Nanobody designs against a DNA repair ATPase, one question at a time

Target, a DNA repair ATPase from Pasteurellaceae: MAYTLDKKLKELEFERKQVREHLSLLDDKIYTLRKAIQIMEEEHRDVTEYDTSQFQYRTRRRRFTTNSATLIICLLKTEPNRYWRVEEITKEILIADNQPNTPVNRTYIKNVHAAMDRLLKKGIVERQSDKAHKVALWRLKTEK
Starting nanobody, numbered straight along the chain: EVQLVESGGGLVQAGGSLRLSCVASGINIGLYGAAWYRQPPGNERDWVATIFHGRPRYADSVKGRFTVSRDNAKNTLYLQMNSLEPEDTATYYCWDLLYDIWGQGTLVTVSS

This is the structural model for those sequences.
């Protein structure tokens, strides 16, 4: 009886910790949106006079919210015989990270290149040179 | 206990349809991708279809005939197989890409 209750208590404590993490993430999002609304109201009091055709809205897209190595490995498993360019990998894992409209820029490509180099050193992926287009092609290393 | 259990296989005539199910317990199936593979009698396992963050991919031999989908509420991966051909005869397996686990398989036989 006491052992079973202790195990259940630990499970509930772990769940409570996870709920607190999710709440903290929501608080961060709410804070960001409140600041954005405040800036819009202070700088653009007469919104009807503001030319929004020139407005460029930026979101934070410098980091993946999920472990990028995990996303890469799972992506490469989706078509096991396909060779991928890093740009293609970057686009797909941005979509998988809930960033489908994030442009594939140099920062993201460099992050994916670093992850691919680490996976190569671990023997998890292999690299092939496409001399016709002067780019590297990547896939999961086959057994053998 | 983590398990994947396939069902829905059986005997069907060429041109017919079947819907395979893969029910997961202990994990959320396909959270980071899940796939269907098949093993024809006396042959190796061949990739059939994958779904990754809601985006399906298919082997050329099944494009336009098979549809993979995932139902989060039921923790189930589906494979809708239409216009079946005798060459589709195989044991079909589901695979979770993140956890790297397989189901037991369900036999599909397509007769002429």
């Amino acid at each position: 009886m006491a052992y079973t209750l202790d195990k259940k208590l630990k499970e509930l404590e772990f769940e409570r910790k996870q709920v607190r993490e999710h709440l903290s993430l929501l608080d961060d999002k709410i804070y960001t949106l409140r600041k954005a609304i405040q800036i819009m109201e202070e700088e653009h009091r007469d919104v009807t006079e503001y030319d929004t055709s020139q407005f460029q809205y930026r979101t934070r897209r410098r980091r993946f919210t999920t472990n990028s190595a995990t996303l890469i490995i799972c992506l490469l498993k989706t078509e096991p015989n396909r060779y991928w360019r890093v740009e293609e990998i970057t686009k797909e894992i941005l979509i998988a990270d809930n960033q489908p409209n994030t442009p594939v820029n140099r920062t993201y490509i460099k992050n994916v290149h670093a992850a691919m180099d680490r996976l190569l050193k671990k023997g998890i992926v292999e690299r092939q040179s496409d001399k016709a287009h002067k780019v590297a092609l990547w896939r999961l290393k086959t057994e053998k | 206990e983590v398990q994947l259990v396939e069902s829905g296989g059986g005997l069907v005539q060429a041109g017919g349809s079947l819907r395979l199910s893969c029910v997961a317990s202990g994990i959320n199936i396909g959270l980071y991708g899940a796939a269907w593979y098949r093993q024809p009698p006396g042959n190796e396992r061949d990739w059939v279809a994958t779904i990754f963050h809601g985006r399906p991919r298919y082997a050329d031999s099944v494009k336009g005939r098979f549809t993979v989908s995932r139902d989060n509420a039921k923790n189930t991966l589906y494979l809708q197989m239409n216009s079946l051909e005798p060459e589709d005869t195989a044991t079909y397996y589901c695979w979770d890409l993140l956890y790297d686990i397989w189901g037991q398989g369900t036999l599909v036989t397509v007769s002429s």

Every structure and every effect on binding below is computed, presumably a reasonable guess, and none of it has been measured.

In which direction does F52T, a swap in CDR2 of the starting design, push binding? Downward, and by a large margin, in the prediction. Phe52 of the binder lies against the target's Cys74, Leu75, Thr78 and Ala96. With Thr52 the model can't place the binder with confidence, so there are no new contacts to read. A likely reason is that threonine is too small and too polar to replace an aromatic ring on this mostly greasy patch. The starting design stays the template.

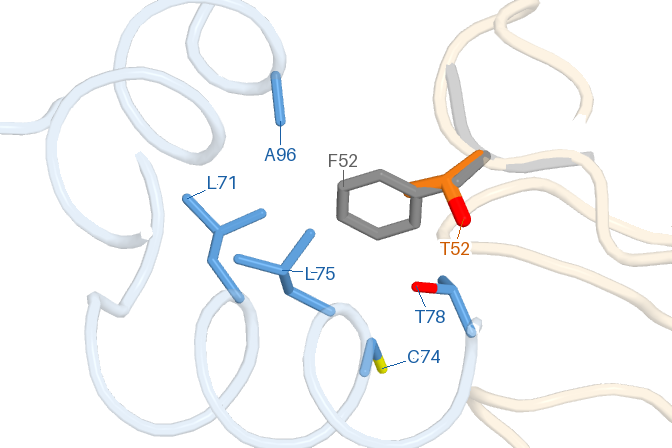
F52T laid onto the earlier design's pose, with the old side chain gray, the new one orange, and target residues Leu71, Cys74, Leu75, Thr78 and Ala96 blue. These views use one predicted model apiece and draw its polar contacts as dashes; the discussion ignores those that don't recur across predictions.

Tell me whether F52W leaves the binder binding the target better or worse than the template. Better, by the model's estimate. Trp52 covers the same four target residues as Phe52 did: Cys74, Leu75, Thr78 and Ala96. The binder shifts a little, and Arg55 loses its packing against the target's Ile95. The larger aromatic surface of tryptophan probably suits this patch. This design becomes the template, so Trp52 is carried forward.

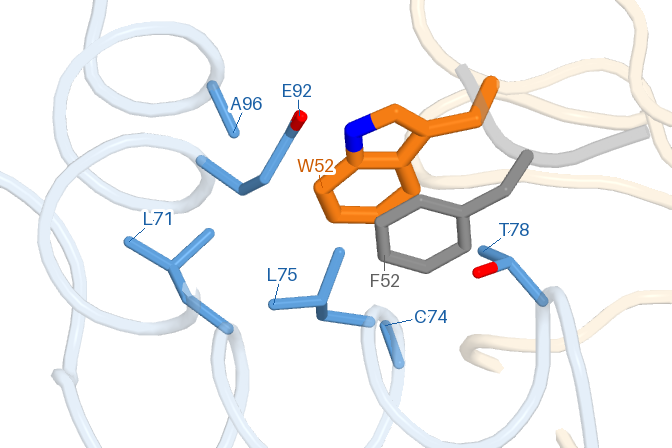
F52W, with target residues Leu71, Cys74, Leu75, Thr78, Glu92 and Ala96.

Is the G26R/R57S/D100W variant going to bind the target worse? Yes, far worse as predicted, and no confident placement comes with it. In the template, Gly26 in CDR1 has no steady contact and Asp100 in CDR3 only grazes the target's Lys77. Arg57 in CDR2 does much more: it packs on Glu79 and forms salt bridges with Glu79 and Glu92, despite sitting near the target's Arg82. Serine carries no charge to keep those salt bridges, which may be part of the loss, but three swaps came together and the blame can't be divided. The template is unchanged.

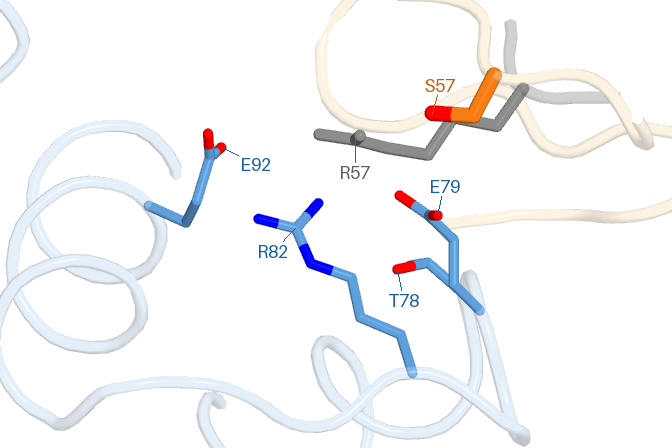
R57S, one of the three swaps, with target residues Thr78, Glu79, Arg82 and Glu92.

In which direction does L97F, in CDR3, push binding? Nowhere; predicted binding stays about level. Leu97 packs on the target's Lys77 and Thr78, and its backbone hydrogen-bonds to Lys77. Phe97 keeps all of that and also touches Cys74. Both side chains are greasy, and the backbone bond doesn't depend on which one is there, which may be why so little changes. The template keeps Leu97.

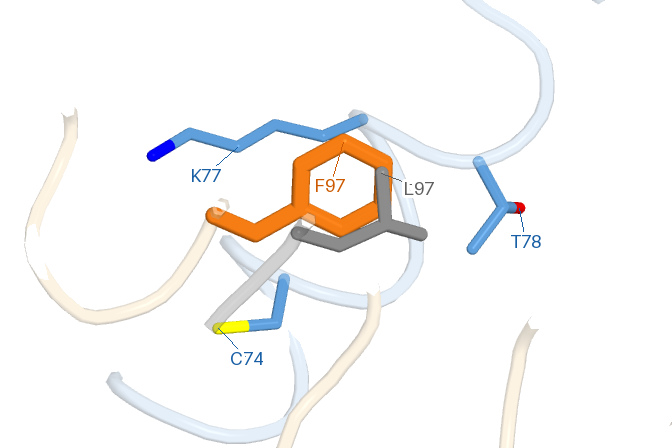
L97F, with target residues Cys74, Lys77 and Thr78.

Tell me whether T50N, in CDR2, leaves the binder binding the target better or worse than the template. Worse, the model expects. Asn50 repeats what Thr50 did, a side-chain hydrogen bond to the backbone of the target's Thr78 plus packing on that residue. The cost shows up nearby: the binder shifts, and Trp47 in the framework loses its packing on Glu79 and Pro80. Arg57 gains a hydrogen bond to the backbone of Thr78 and moves away from Arg82, but that doesn't appear to make up for it. Asparagine is larger than threonine, and the extra bulk may be what disturbs the fit. Thr50 stays in the template.

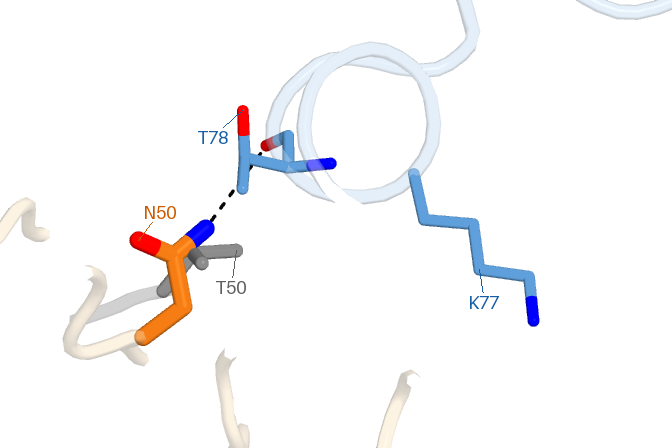
T50N, with target residues Lys77 and Thr78.

Is the T50F/R57M/L98P variant going to bind the target worse? Yes, much worse by prediction, and the model finds no placement it trusts. Three working residues go at once: Thr50 with its hydrogen bond to Thr78, Arg57 with its salt bridges to Glu79 and Glu92, and Leu98 in CDR3, which packs on Cys74. Phenylalanine can't make the side-chain hydrogen bond and methionine can't make the salt bridges, so either loss could matter, but nothing here separates the three. The template stands.

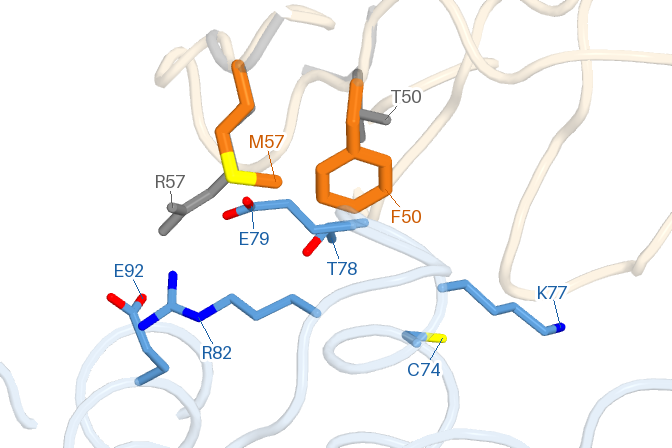
R57M and T50F laid onto the earlier design's pose, with target residues Cys74, Lys77, Thr78, Glu79, Arg82 and Glu92.

In which direction does R55H, in CDR2, push binding? Nowhere; the computed binding is about equal. Arg55 forms a salt bridge with the target's Glu92, while His55 has no steady contact and the binder shifts. Losing a salt bridge at so little predicted cost suggests that this one adds little to the design. The template keeps Arg55.

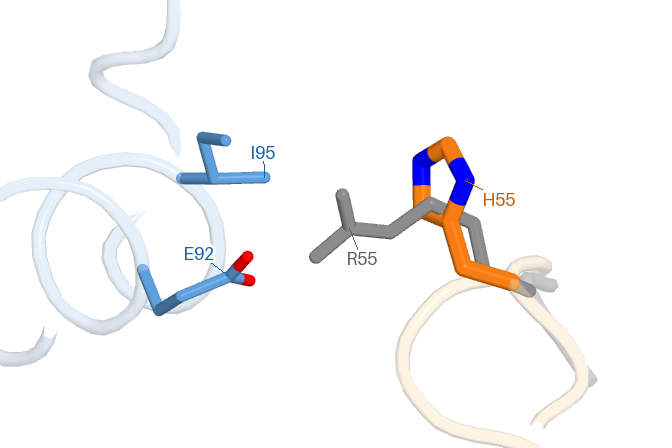
R55H, with target residues Glu92 and Ile95.

Tell me whether H53R, in CDR2, leaves the binder binding the target better or worse than the template. Worse, according to the model. His53 packs on the target's Ala96. Arg53 still packs there and adds a side-chain hydrogen bond to the backbone of Ala96, so the contact list alone would suggest a gain, and it doesn't explain the result. One possibility is that a charged side chain is poorly repaid beside a small, greasy alanine. His53 remains in the template.

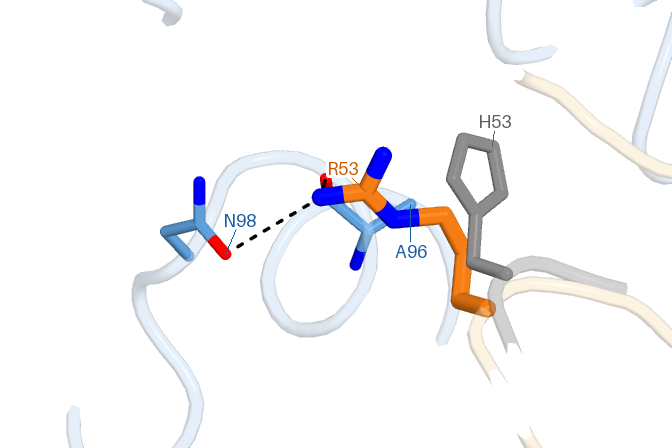
H53R, with target residues Ala96 and Asn98.

Is the I27G/Y32H/L97G variant going to bind the target worse? Yes, far worse in the prediction, with no reliable placement. Ile27 in CDR1 has no steady contact to lose. Tyr32, also in CDR1, hydrogen-bonds to the target's Thr66 and packs on Leu71 and Cys74, and Leu97 packs on Lys77 and Thr78. Glycine has no side chain to pack with, so trimming position 97 may hurt, but the three swaps can't be told apart. The template doesn't change.

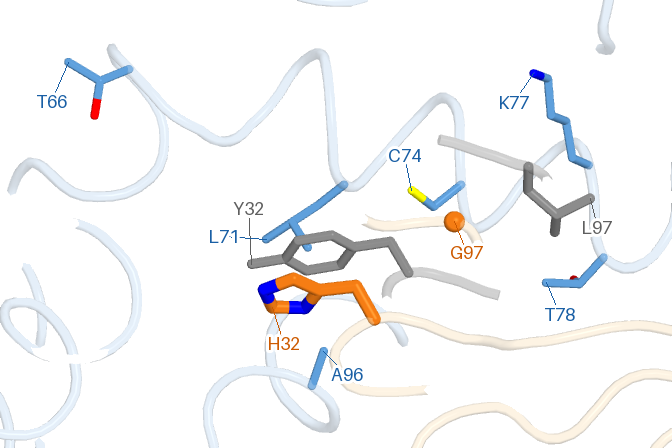
Y32H and L97G, with target residues Thr66, Leu71, Cys74, Lys77, Thr78 and Ala96.

In which direction does W52F/H53L/G54L, three neighbors in CDR2, push binding? Downward, and steeply, by the model's reckoning, with no confident placement. Trp52 packs on Cys74, Leu75, Thr78 and Ala96, His53 packs on Ala96, and Gly54 has no steady contact. Phe52 was placed well enough in the starting design, so that swap alone seems unlikely to account for the whole drop. How the rest divides between the two leucines is unknown. The template is kept.

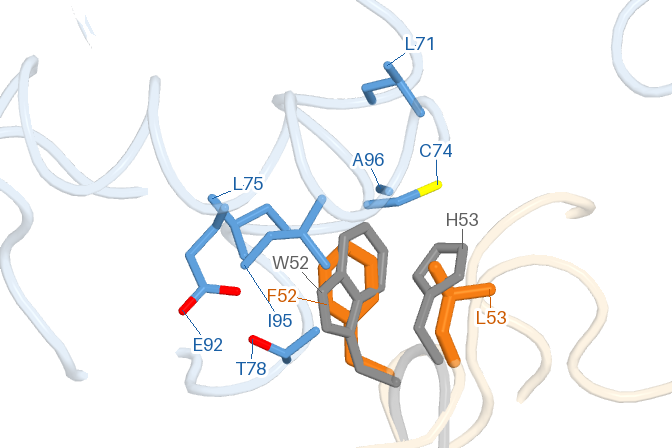
W52F and H53L laid onto the earlier design's pose, with target residues Leu71, Cys74, Leu75, Thr78, Glu92, Ile95 and Ala96.

Tell me whether T50R leaves the binder binding the target better or worse than the template. Worse, as modelled. Arg50 gains a salt bridge with the target's Glu79 and still packs on Thr78, but it gives up the hydrogen bond to Thr78's backbone and sits close to Arg82, which has the same charge. The binder shifts: Trp52 and Arg55 pick up contacts with Glu92 and Ile95, while Tyr32 loses Leu71 and Cys74, and Arg57 loses its salt bridge with Glu92. A long charged side chain probably disturbs more here than it repays. Thr50 stays.

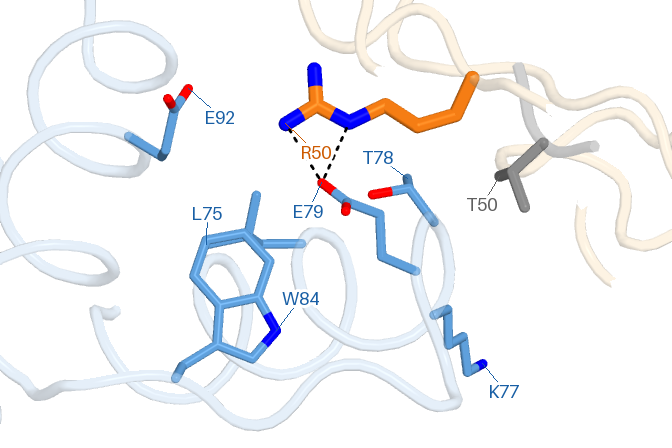
T50R, with target residues Leu75, Lys77, Thr78, Glu79, Trp84 and Glu92.

Is the L97D variant going to bind the target worse? Yes, far worse by the model's estimate, and no placement is trusted. Leu97 packs on Lys77 and Thr78 and hydrogen-bonds to Lys77 through its backbone. Aspartate's charge is opposite to that of Lys77, yet this doesn't rescue the design, perhaps because a small charged group can't replace greasy packing. Leu97 stays in the template.

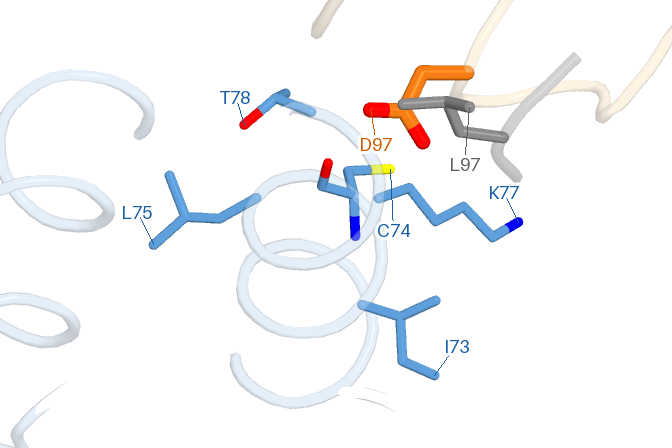
L97D, with target residues Ile73, Cys74, Leu75, Lys77 and Thr78.

In which direction does R57N push binding? Downward, in the model's view. Arg57 holds salt bridges with both Glu79 and Glu92. Asn57 still packs on Glu79 and hydrogen-bonds to it, but being neutral it can form neither salt bridge, and the binder shifts. The missing positive charge is the likely reason. Arg57 is retained.

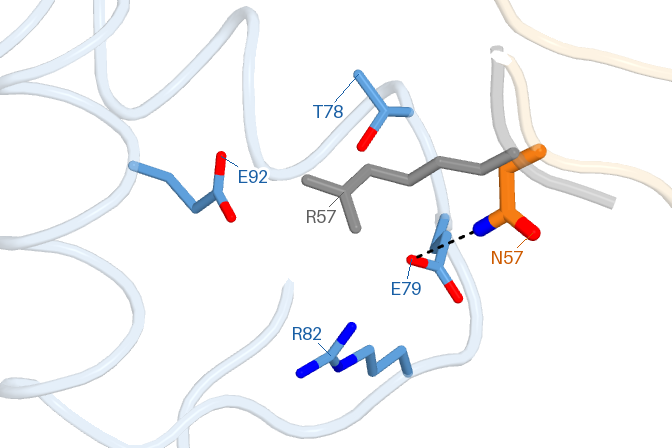
R57N, with target residues Thr78, Glu79, Arg82 and Glu92.

Tell me whether H53F leaves the binder binding the target better or worse than the template. Better, the prediction says. His53 touches only Ala96, while Phe53 packs on both Ala96 and Leu71. The binder shifts, with Tyr32 now reaching Thr70 and Arg55 packing on Ile95. A greasy aromatic ring plausibly suits these greasy neighbors better than histidine does. This design is the new template, carrying Trp52 and Phe53.

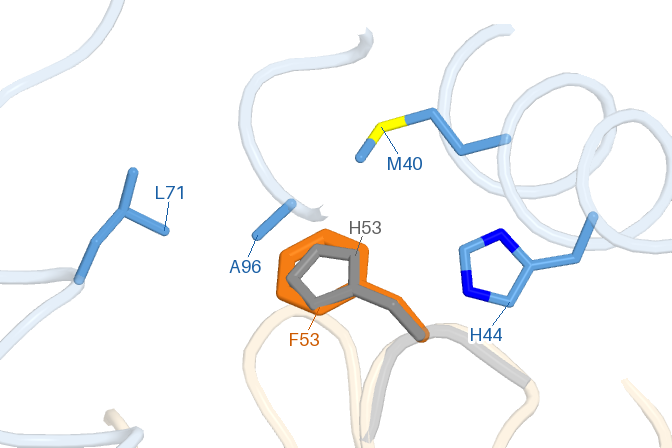
H53F, with the old binder laid onto the new pose and target residues Met40, His44, Leu71 and Ala96.

Is the G54Y variant going to bind the target worse? Yes, worse as computed. Neither Gly54 nor Tyr54 makes a steady contact with the target, though the binder shifts, so the contacts don't explain the drop. A bulky side chain in place of glycine may simply disturb the loop. Gly54 stays in the template.

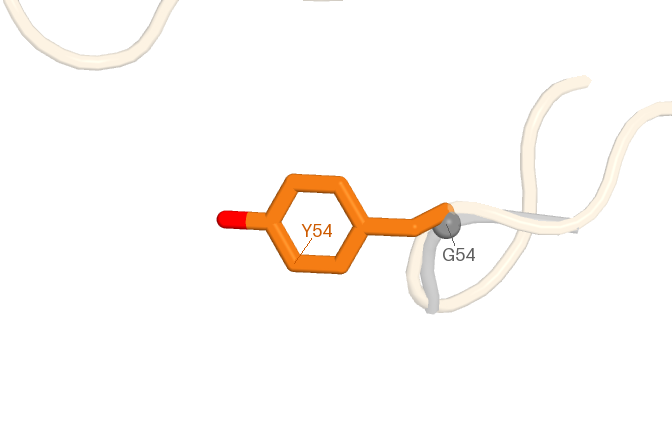
G54Y, with the old binder laid onto the new pose and no target residue close enough to be drawn.

In which direction does L97W push binding? Downward, by a wide margin in the prediction, with no confident placement. In this template Leu97 packs on Cys74, Lys77 and Thr78 and keeps its backbone hydrogen bond to Lys77. Tryptophan is greasy too, so size is the likelier problem: it's bulkier than phenylalanine, which this position accepted earlier. Leu97 stays for now.

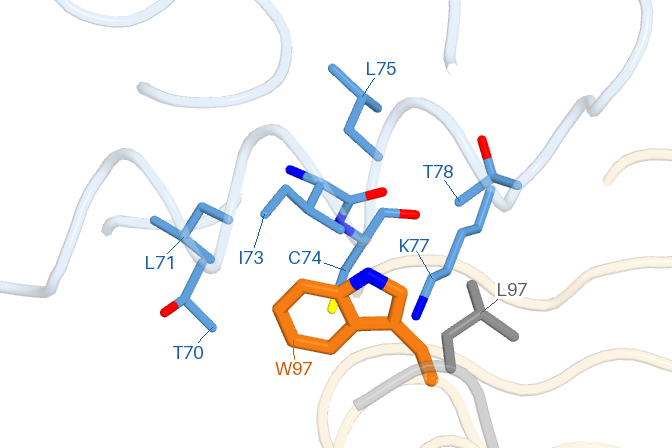
L97W laid onto the earlier design's pose, with target residues Thr70, Leu71, Ile73, Cys74, Leu75, Lys77 and Thr78.

Tell me whether G26R/T50S/L97F leaves the binder binding the target better or worse than the template. Better, by the model's estimate. Arg26 makes no steady contact, just like Gly26. Ser50 keeps the side-chain hydrogen bond to the backbone of Thr78, and Phe97 keeps every contact Leu97 had. The binder shifts and Leu98 loses its packing on Cys74, so the contacts don't show where the gain comes from. L97F alone made little difference in an earlier template, and no single swap can be credited. All three are carried into the new template.

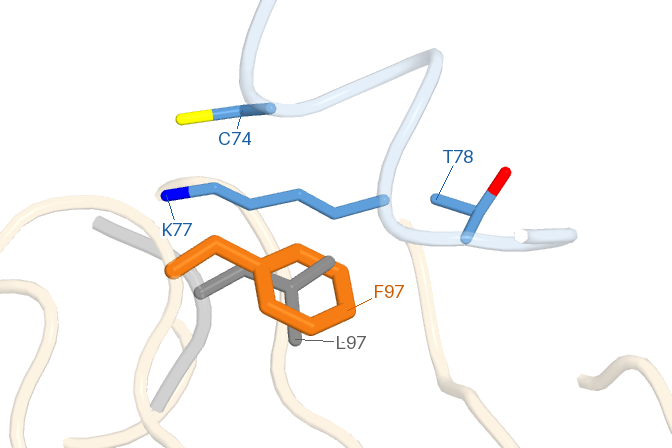
L97F, one of the three swaps, with target residues Cys74, Lys77 and Thr78.

Is the R55K variant going to bind the target worse? No, about equally, as predicted. Lys55 forms the same salt bridge with Glu92 that Arg55 did, though the binder shifts. Keeping the positive charge probably explains the small effect. The template keeps Arg55.

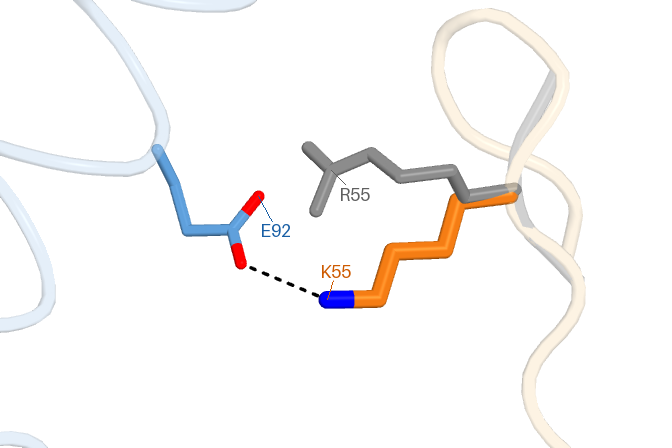
R55K, with the old binder laid onto the new pose and target residue Glu92.

The best design overall is therefore the G26R/T50S/L97F one, which also carries F52W and H53F. It is predicted to bind far better than the starting nanobody, and its modelled interface is moderately confident.

Final design: EVQLVESGGGLVQAGGSLRLSCVASRINIGLYGAAWYRQPPGNERDWVASIWFGRPRYADSVKGRFTVSRDNAKNTLYLQMNSLEPEDTATYYCWDFLYDIWGQGTLVTVSS

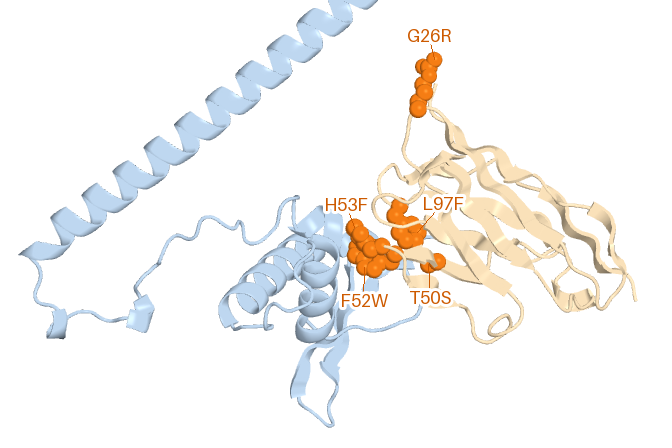
The whole final complex, with the target pale blue, the binder pale orange, and the side chains that differ from the start shown as orange spheres.

What does this target want from a binder? The predictions favor a large aromatic at 52, ideally tryptophan, over Cys74, Leu75, Thr78 and Ala96, and phenylalanine at 53 beside Ala96; arginine at 53 scores worse despite an added hydrogen bond. Position 50 favors a small side chain with a hydroxyl, threonine or serine, that can bond to the backbone of Thr78; asparagine and arginine both lose ground there. Position 57 favors arginine, facing Glu79 and Glu92. Position 97 favors a mid-sized greasy side chain, leucine or phenylalanine, and neither aspartate nor tryptophan. Position 55 is tolerant, since even losing its salt bridge costs little. Glycine at 54 is best left alone. Tyr32 has useful-looking contacts, but it was changed only alongside other residues, so its importance remains a guess, as does any benefit from Arg26. Above all, a new contact is no guarantee: several swaps that gained one are still predicted to bind worse.